Biochemist: This site on the Hpt domain-containing protein from Zhongshania mixes oily helical side chains with acids, bases and amides. How does a binder cover the greasy parts while satisfying the polar groups beside them? Our starting point is a 66-residue minibinder.

The target is MILDPLRVQDITQNKTKLITALAQLFLSELPDMINAVEHAFKQGDKKALSDNVHRLKSALGNFANSSYYQEVGALERNALEHDAAQWQQDWLTAKEKLNTLIIELKQMAGL

The starting binder is MSEAEFLASLFQMVIDYIRRRKLSPERKEELFEVLEELIEILREEGAYDLAEELEEEMEEIKREIQ

Structure prediction before any mutation:
């Protein structure tokens, strides 16, 4: 499980409408955040890559478990000094887990 | 992070969305209701100074986009 359901429940007081609204917002923004990361990588713009991964990390930190949050944090740190092939491989692994988070969050939010 | 820090982080995510997107009046109203709910949770948790600060920020955004 990539989602941290206890954190989401604690901070929203388990208010279903609030959980749904916040999940919908995050999920609606996620494609743009992913595209920004991948565009910056394609352009070789290491600063933009780091900034865009940071944005993604900050947004998902409210929903994801600490282990996944730290995994994305490593992608941010490695964006400035990376082997491009290794970074891309690590990104694709993280992206698969992000797809799992999407499914889990949709289930929690009744979407 | 503490519960108050998580709530402030969620508040900021909603604010950033409102500022970045061209939204219908109905969608704006819905998101302001979300912001008000986050502020109320902070008050219930006893974080009165933070709740007041975030309420002021919410009112500023309302003026900015109206």
């Amino acid at each position: 499980m990539i989602l941290d359901p206890l954190r989401v429940q604690d901070i929203t007081q388990n208010k279903t409408k609030l959980i749904t609204a916040l999940a919908q917002l995050f999920l609606s923004e996620l494609p743009d955040m992913i595209n920004a990361v991948e565009h910056a990588f394609k352009q070789g713009d290491k600063k933009a890559l780091s900034d865009n991964v940071h944005r993604l990390k900050s947004a998902l930190g409210n929903f994801a478990n600490s282990s996944y949050y730290q995994e994305v944090g490593a992608l941010e740190r490695n964006a400035l000094e990376h082997d491009a092939a290794q970074w891309q491989q690590d990104w694709l692994t993280a992206k698969e887990k992000l797809n799992t988070l999407i499914i889990e969050l949709k289930q929690m939010a009744g979407l | 992070m503490s519960e108050a820090e998580f709530l402030a982080s969620l508040f900021q995510m909603v604010i950033d969305y409102i500022r970045r997107r061209k939204l219908s009046p109905e969608r704006k109203e819905e998101l302001f209701e979300v912001l008000e709910e986050l502020i109320e949770i902070l008050r219930e948790e006893g974080a009165y100074d933070l709740a007041e600060e975030l309420e002021e920020e919410m009112e500023e955004i309302k003026r900015e986009i109206q």

Structural biologist: We can compare each mutant with the incumbent, the best design so far. Every structure and effect here comes from computation, with no laboratory measurement behind it.

Biochemist: Binder Y17, in helix 1, rests against target L25 and E29. In what direction, if any, would Y17H move binding?

Structural biologist: Upward, in the prediction. Histidine keeps both contacts and adds a hydrogen bond to E29. The smaller ring probably places a donor where the carboxylate can use it. This mutant becomes the incumbent.

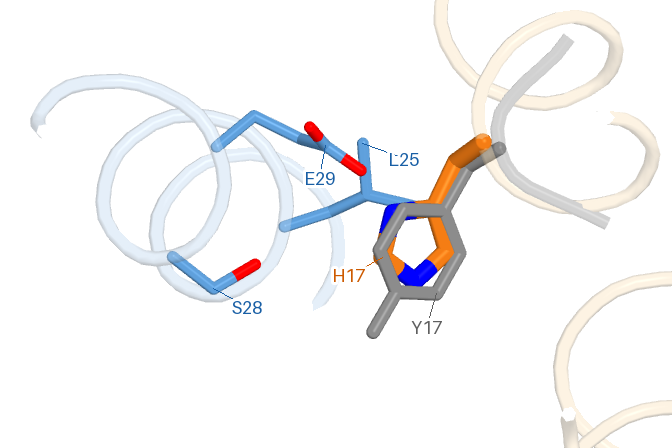
Y17H beside target L25, S28 and E29, with the old side chain gray, the new one orange and target residues blue. Each close-up shows one of several predicted models, with close polar atoms joined by dashes; the text follows the consensus of the predictions, so the two can differ.

Biochemist: In helix 2, binder E44 hydrogen-bonds to target Q13. Should E44D be considered a downgrade?

Structural biologist: No, it is predicted to be a lateral move. The shorter acid hardly reaches Q13, which suggests that this bond contributes little. The incumbent stays.

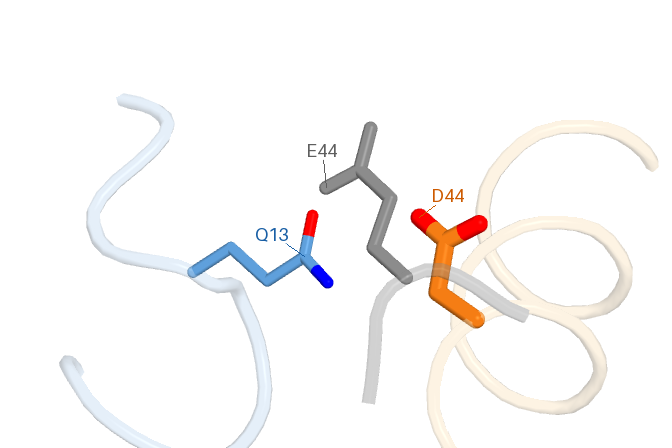
E44D beside target Q13.

Biochemist: Binder M13, in helix 1, nestles among target L22, L25, F26 and F63. Could M13V weaken the interaction?

Structural biologist: Yes, weaker binding is expected. Valine trades those partners for target A59, while binder F6 picks up target G61. A short, branched side chain probably cannot reach into that hydrophobic cluster. We keep methionine.

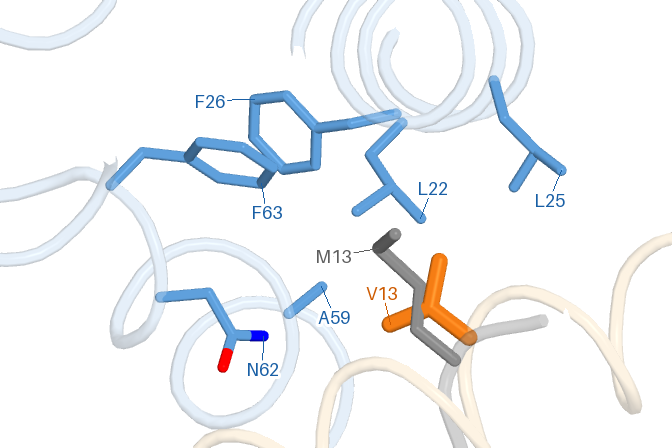
M13V among target L22, L25, F26, A59 and F63.

Biochemist: Binder L10, also in helix 1, touches target I11, L22 and N62. True or false: L10K and the incumbent bind about equally?

Structural biologist: False; the mutant is predicted to bind far worse, and is dropped. Lysine retains L22 and N62 but loses I11. Other losses include the hydrogen bond from binder S9 to target N62 and the contact of binder M13 with target F63. Burying a charge in oily surroundings is the likely cost.

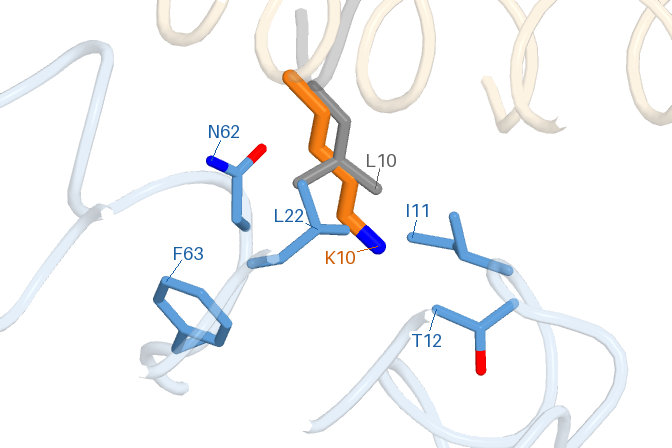
L10K near target I11, L22 and N62.

Biochemist: Binder L38, in helix 2, lies against target L18. Does L38K disrupt association?

Structural biologist: Yes, severely, according to the prediction. Lysine leaves L18 for target I11, hydrogen-bonding to its backbone, and binder F6 and L10 both lose I11. A few new contacts elsewhere apparently cannot repay the lost hydrophobic packing. Leucine stays.

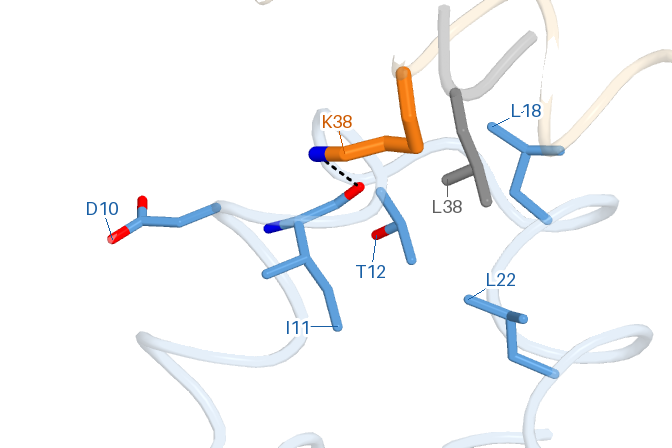
L38K near target I11 and L18.

Biochemist: Along helix 1, binder E3 touches target D10 and binder R20 touches target R55, both like-charge pairs, while M13 sits in its hydrophobic cluster. Which way, if any, would E3R, M13Y and R20Q together move binding?

Structural biologist: Sharply downward, as computed. The mutant cannot be placed reliably on the target, so there are no contacts to interpret, and we cannot blame any one substitution. None is retained.

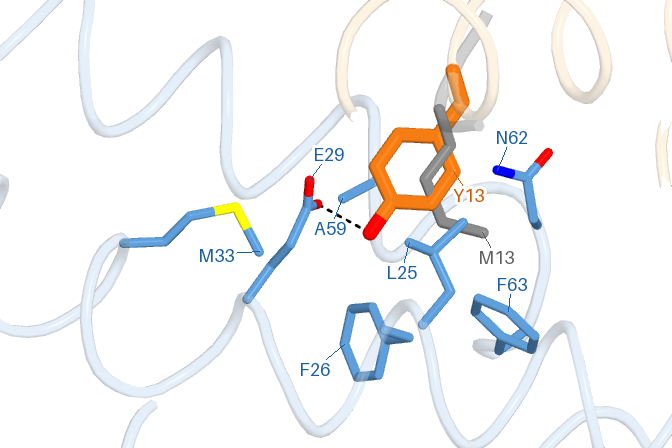
M13Y, from the triple mutant, with target L25, F26, E29 and F63.

Biochemist: Binder E37, in helix 2, only grazes target K15 and L18. Is E37F a downgrade?

Structural biologist: Yes, a predicted downgrade. The ring meets target I11, T12, Q13 and L18, but helix 1 changes partners. Binder E3 gains a salt bridge to target R7, binder F6 leaves target R7 and I11 for G61 and N62, and binder S9 loses its hydrogen bond. The added bulk may compete with helix 1 for I11. The incumbent stands.

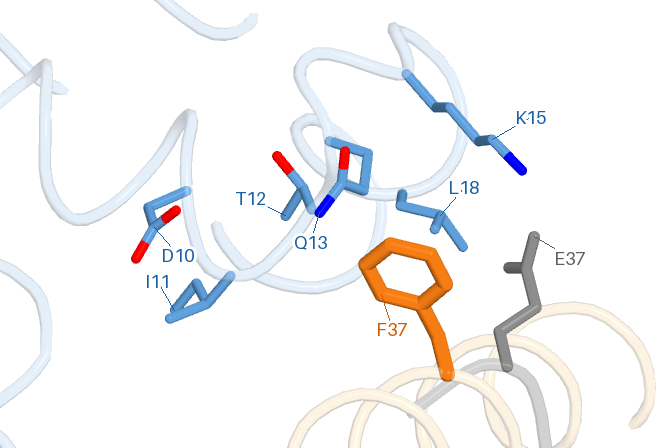
E37F near target I11, T12, Q13, K15 and L18.

Biochemist: Binder E3 adjoins target D10. Binder loop residue R21 forms salt bridges with target E29 and D32, close to target R55, and binder L31, in helix 2, touches target L25. Could E3R, R21L and L31Y together weaken the interaction?

Structural biologist: Yes, greatly, in the prediction. Binder R3 touches target D10 and I11 and hydrogen-bonds to the D10 backbone, and Y31 keeps target L25. But binder L21 scarcely reaches target E29, and binder L7 loses I11. The missing salt bridges are a plausible cause, though no mutant isolates them. We discard the set.

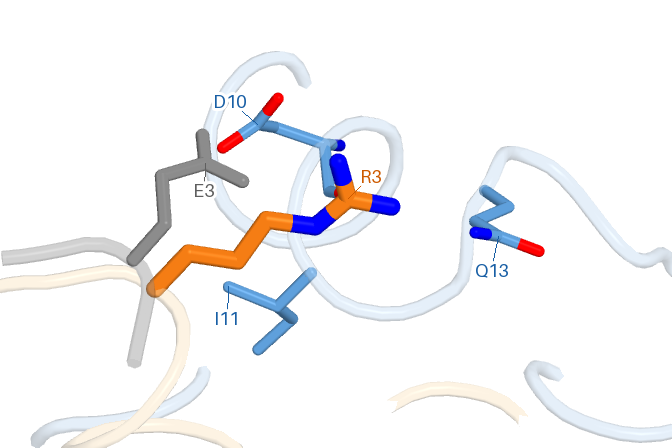
E3R near target D10, I11 and Q13.

Biochemist: Back to binder M13 and its target partners L22, L25, F26 and F63. Suppose I claim that M13I binds about as well as the incumbent.

Structural biologist: False; its modelled binding is worse. Isoleucine keeps only L25 of those and adds target A59, while binder L10 picks up target F63. As with valine, hydrophobicity seems insufficient without methionine's reach and flexibility. M13 remains.

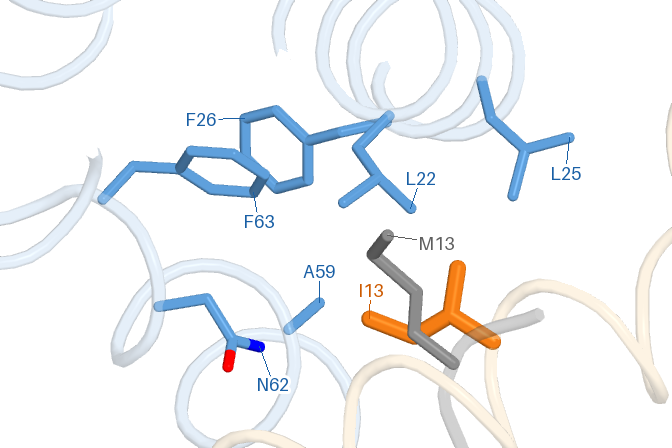
M13I among target L22, L25, F26, A59 and F63.

Biochemist: L10I merely swaps isomers against target I11, L22 and N62. Does it disrupt association?

Structural biologist: Yes, predicted association is weaker, so leucine stays. The partners are unchanged and do not explain the result. Branching nearer the backbone might fit less snugly or suit the helix less well.

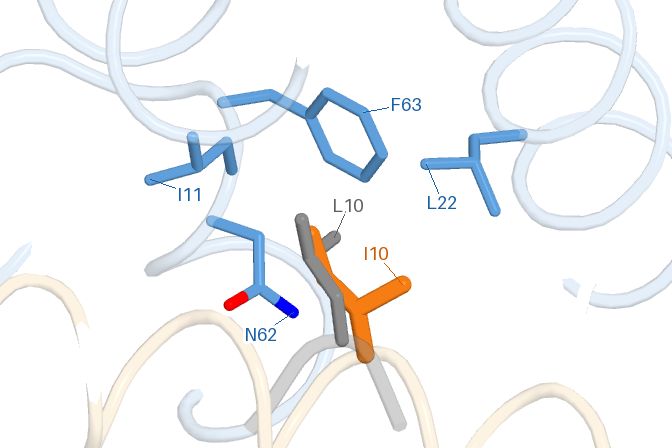
L10I near target I11, L22 and N62.

Biochemist: Binder M1, in the loop that starts the chain, just brushes target Y69. In what direction, if any, would M1R move binding?

Structural biologist: Strongly upward, by prediction. Arginine hydrogen-bonds to Y69, although binder L7 loses target I11. Its long side chain, tipped with donors, may tether this end of the binder. The incumbent now carries M1R and Y17H.

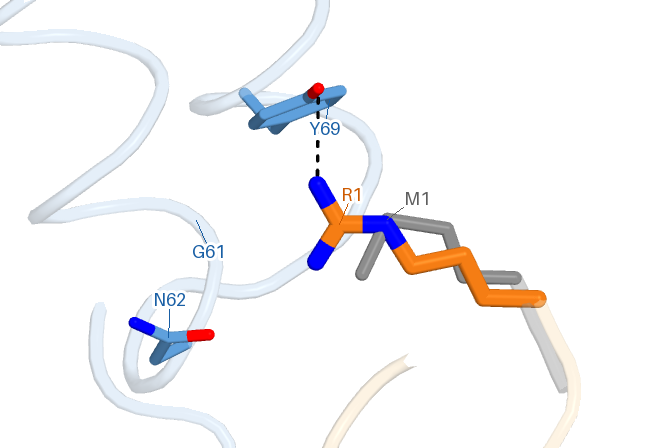
M1R near target G61, N62 and Y69.

Biochemist: In this incumbent, binder E37 forms a salt bridge with target K15 and touches target L18. Should we count E37T as a downgrade?

Structural biologist: No, computed binding is essentially level. Threonine lies against both residues, and binder I41 also meets K15. The salt bridge may be worth little, or the new packing may replace it. We keep E37.

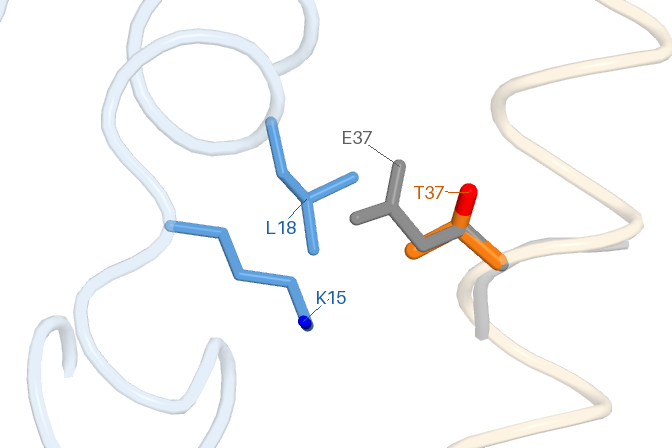
E37T beside target K15 and L18.

Biochemist: Binder E44 still hydrogen-bonds to target Q13. Could E44D weaken the interaction now that M1R is present?

Structural biologist: Unlikely; predicted binding stays similar. Aspartate again all but loses Q13, supporting the idea that this bond is dispensable. The incumbent is unchanged.

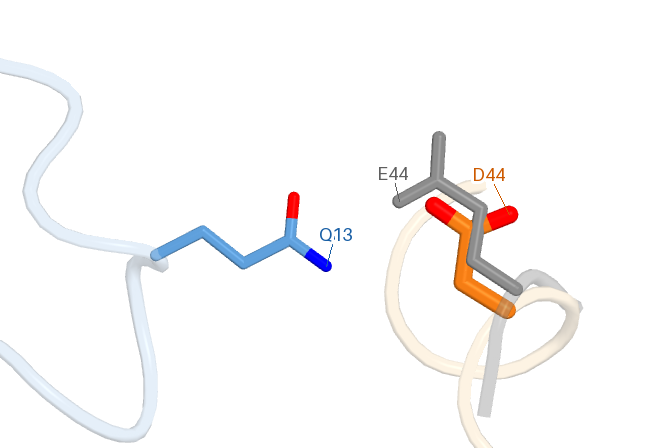
E44D with target Q13.

Biochemist: E37R reverses the charge of the binder residue facing target K15 and L18. True or false: it binds about as well as the incumbent?

Structural biologist: True, as modelled, although the binder shifts position. Arginine forms a salt bridge with target D10, hydrogen-bonds to its backbone and touches target I11 and Q13. Binder E3 pairs with target R7, while binder F6 exchanges target R7 and I11 for G61 and N62. Gains and losses seem to cancel, and E37 stays.

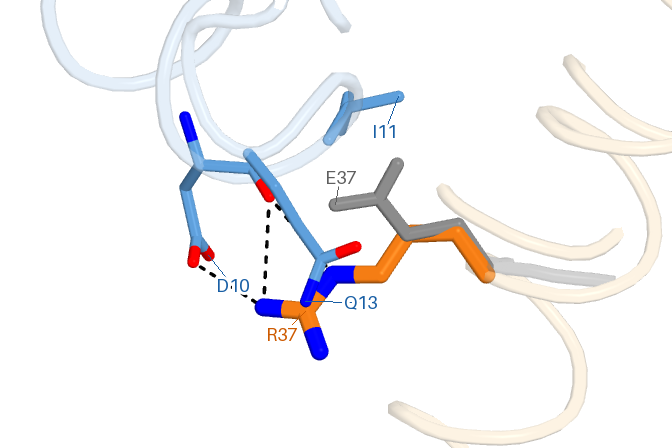
E37R near target D10, I11 and Q13, with the old binder laid onto the new pose.

Biochemist: Take M13Y alone, where methionine meets target L22, L25, F26 and F63. Does it disrupt association?

Structural biologist: Yes, the predicted loss is large. Tyrosine keeps L25 and F26, adds target A59 and hydrogen-bonds to target E29, but gives up L22 and F63. Binder L10 also loses target I11, though binder L7 and V34 gain contacts. The rigid ring probably cannot follow methionine's path into the cluster, so we leave it out.

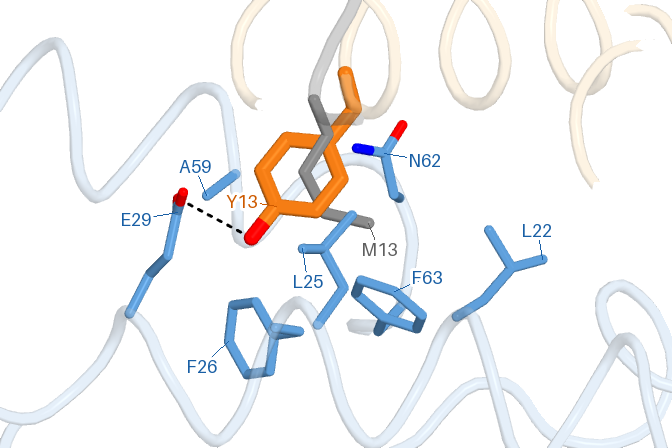
M13Y among target L22, L25, F26, E29, A59 and F63.

Biochemist: L10G removes the binder side chain lying against target I11, L22 and N62. Which way, if any, does binding go?

Structural biologist: Far downward, in the prediction. Glycine offers only a backbone hydrogen bond to N62. Nearby contacts rearrange, with binder E3 and F6 losing I11 and binder S9 losing its bond to N62. Glycine likely leaves a cavity and loosens the helix. We retain leucine.

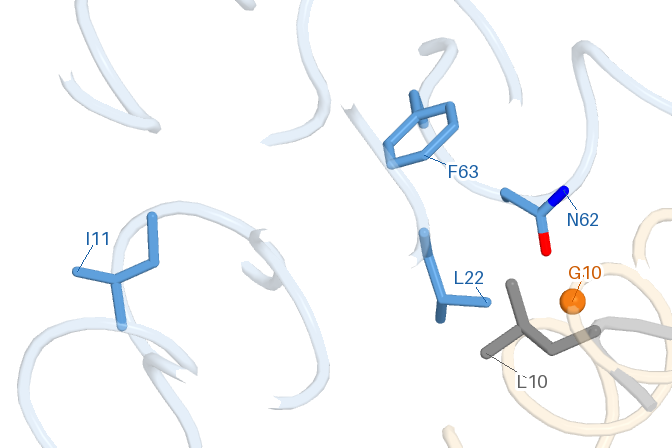
L10G near target I11, L22, N62 and F63.

Biochemist: In helix 1, binder E3 touches target I11 near the like-charged D10, binder F6 rests on target R7 and I11, and binder S9 hydrogen-bonds to target N62. Is combining E3K, F6Y and S9N a downgrade?

Structural biologist: No, a predicted upgrade. K3 touches D10 and I11, forming a salt bridge with D10 and a hydrogen bond to its backbone. Y6 preserves the ring's contacts and adds a hydrogen bond to R7. N9 touches N62 without serine's bond. Replacing repulsion with attraction and adding a hydroxyl could both help, but their contributions cannot be separated. All three are carried forward.

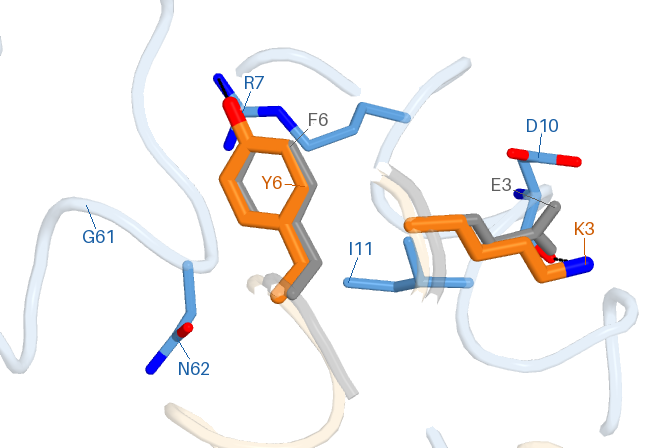
F6Y and E3K near target R7, D10, I11 and N62.

Biochemist: Which design comes out best overall?

Structural biologist: The one carrying M1R, E3K, F6Y, S9N and Y17H. It is predicted to bind far better than the start, with a confidently modelled interface.

Its sequence is RSKAEYLANLFQMVIDHIRRRKLSPERKEELFEVLEELIEILREEGAYDLAEELEEEMEEIKREIQ

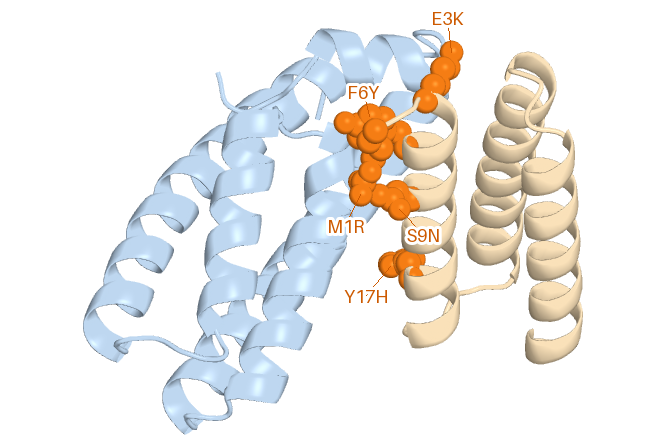
The final complex, with the target pale blue, the binder pale orange and side chains that differ from the start as orange spheres.

Biochemist: So what does this target want from a binder?

Structural biologist: The predictions favor a closely fitted hydrophobic center. That means leucine at binder position 10 against target I11 and L22, methionine at 13 among target L22, L25, F26 and F63, and leucine at 38 against target L18.

Around that center, they favor polar partners: arginine at binder position 1 for target Y69, and histidine at 17 for target E29. Binder K3, Y6 and N9 are favored as a set, facing target D10, R7 and N62 respectively. Keeping binder R21 beside target E29 and D32 looks prudent, though that rests on a combined mutant.

Binder position 44 tolerates a shorter acid, and 37 accepts threonine or arginine but fares worse with phenylalanine. Above all, the predictions argue against lysine at 10 or 38, glycine at 10 and tyrosine at 13. Even isoleucine at 10 or 13, or valine at 13, costs predicted affinity, so the center appears to need a matching shape as well as an oily surface.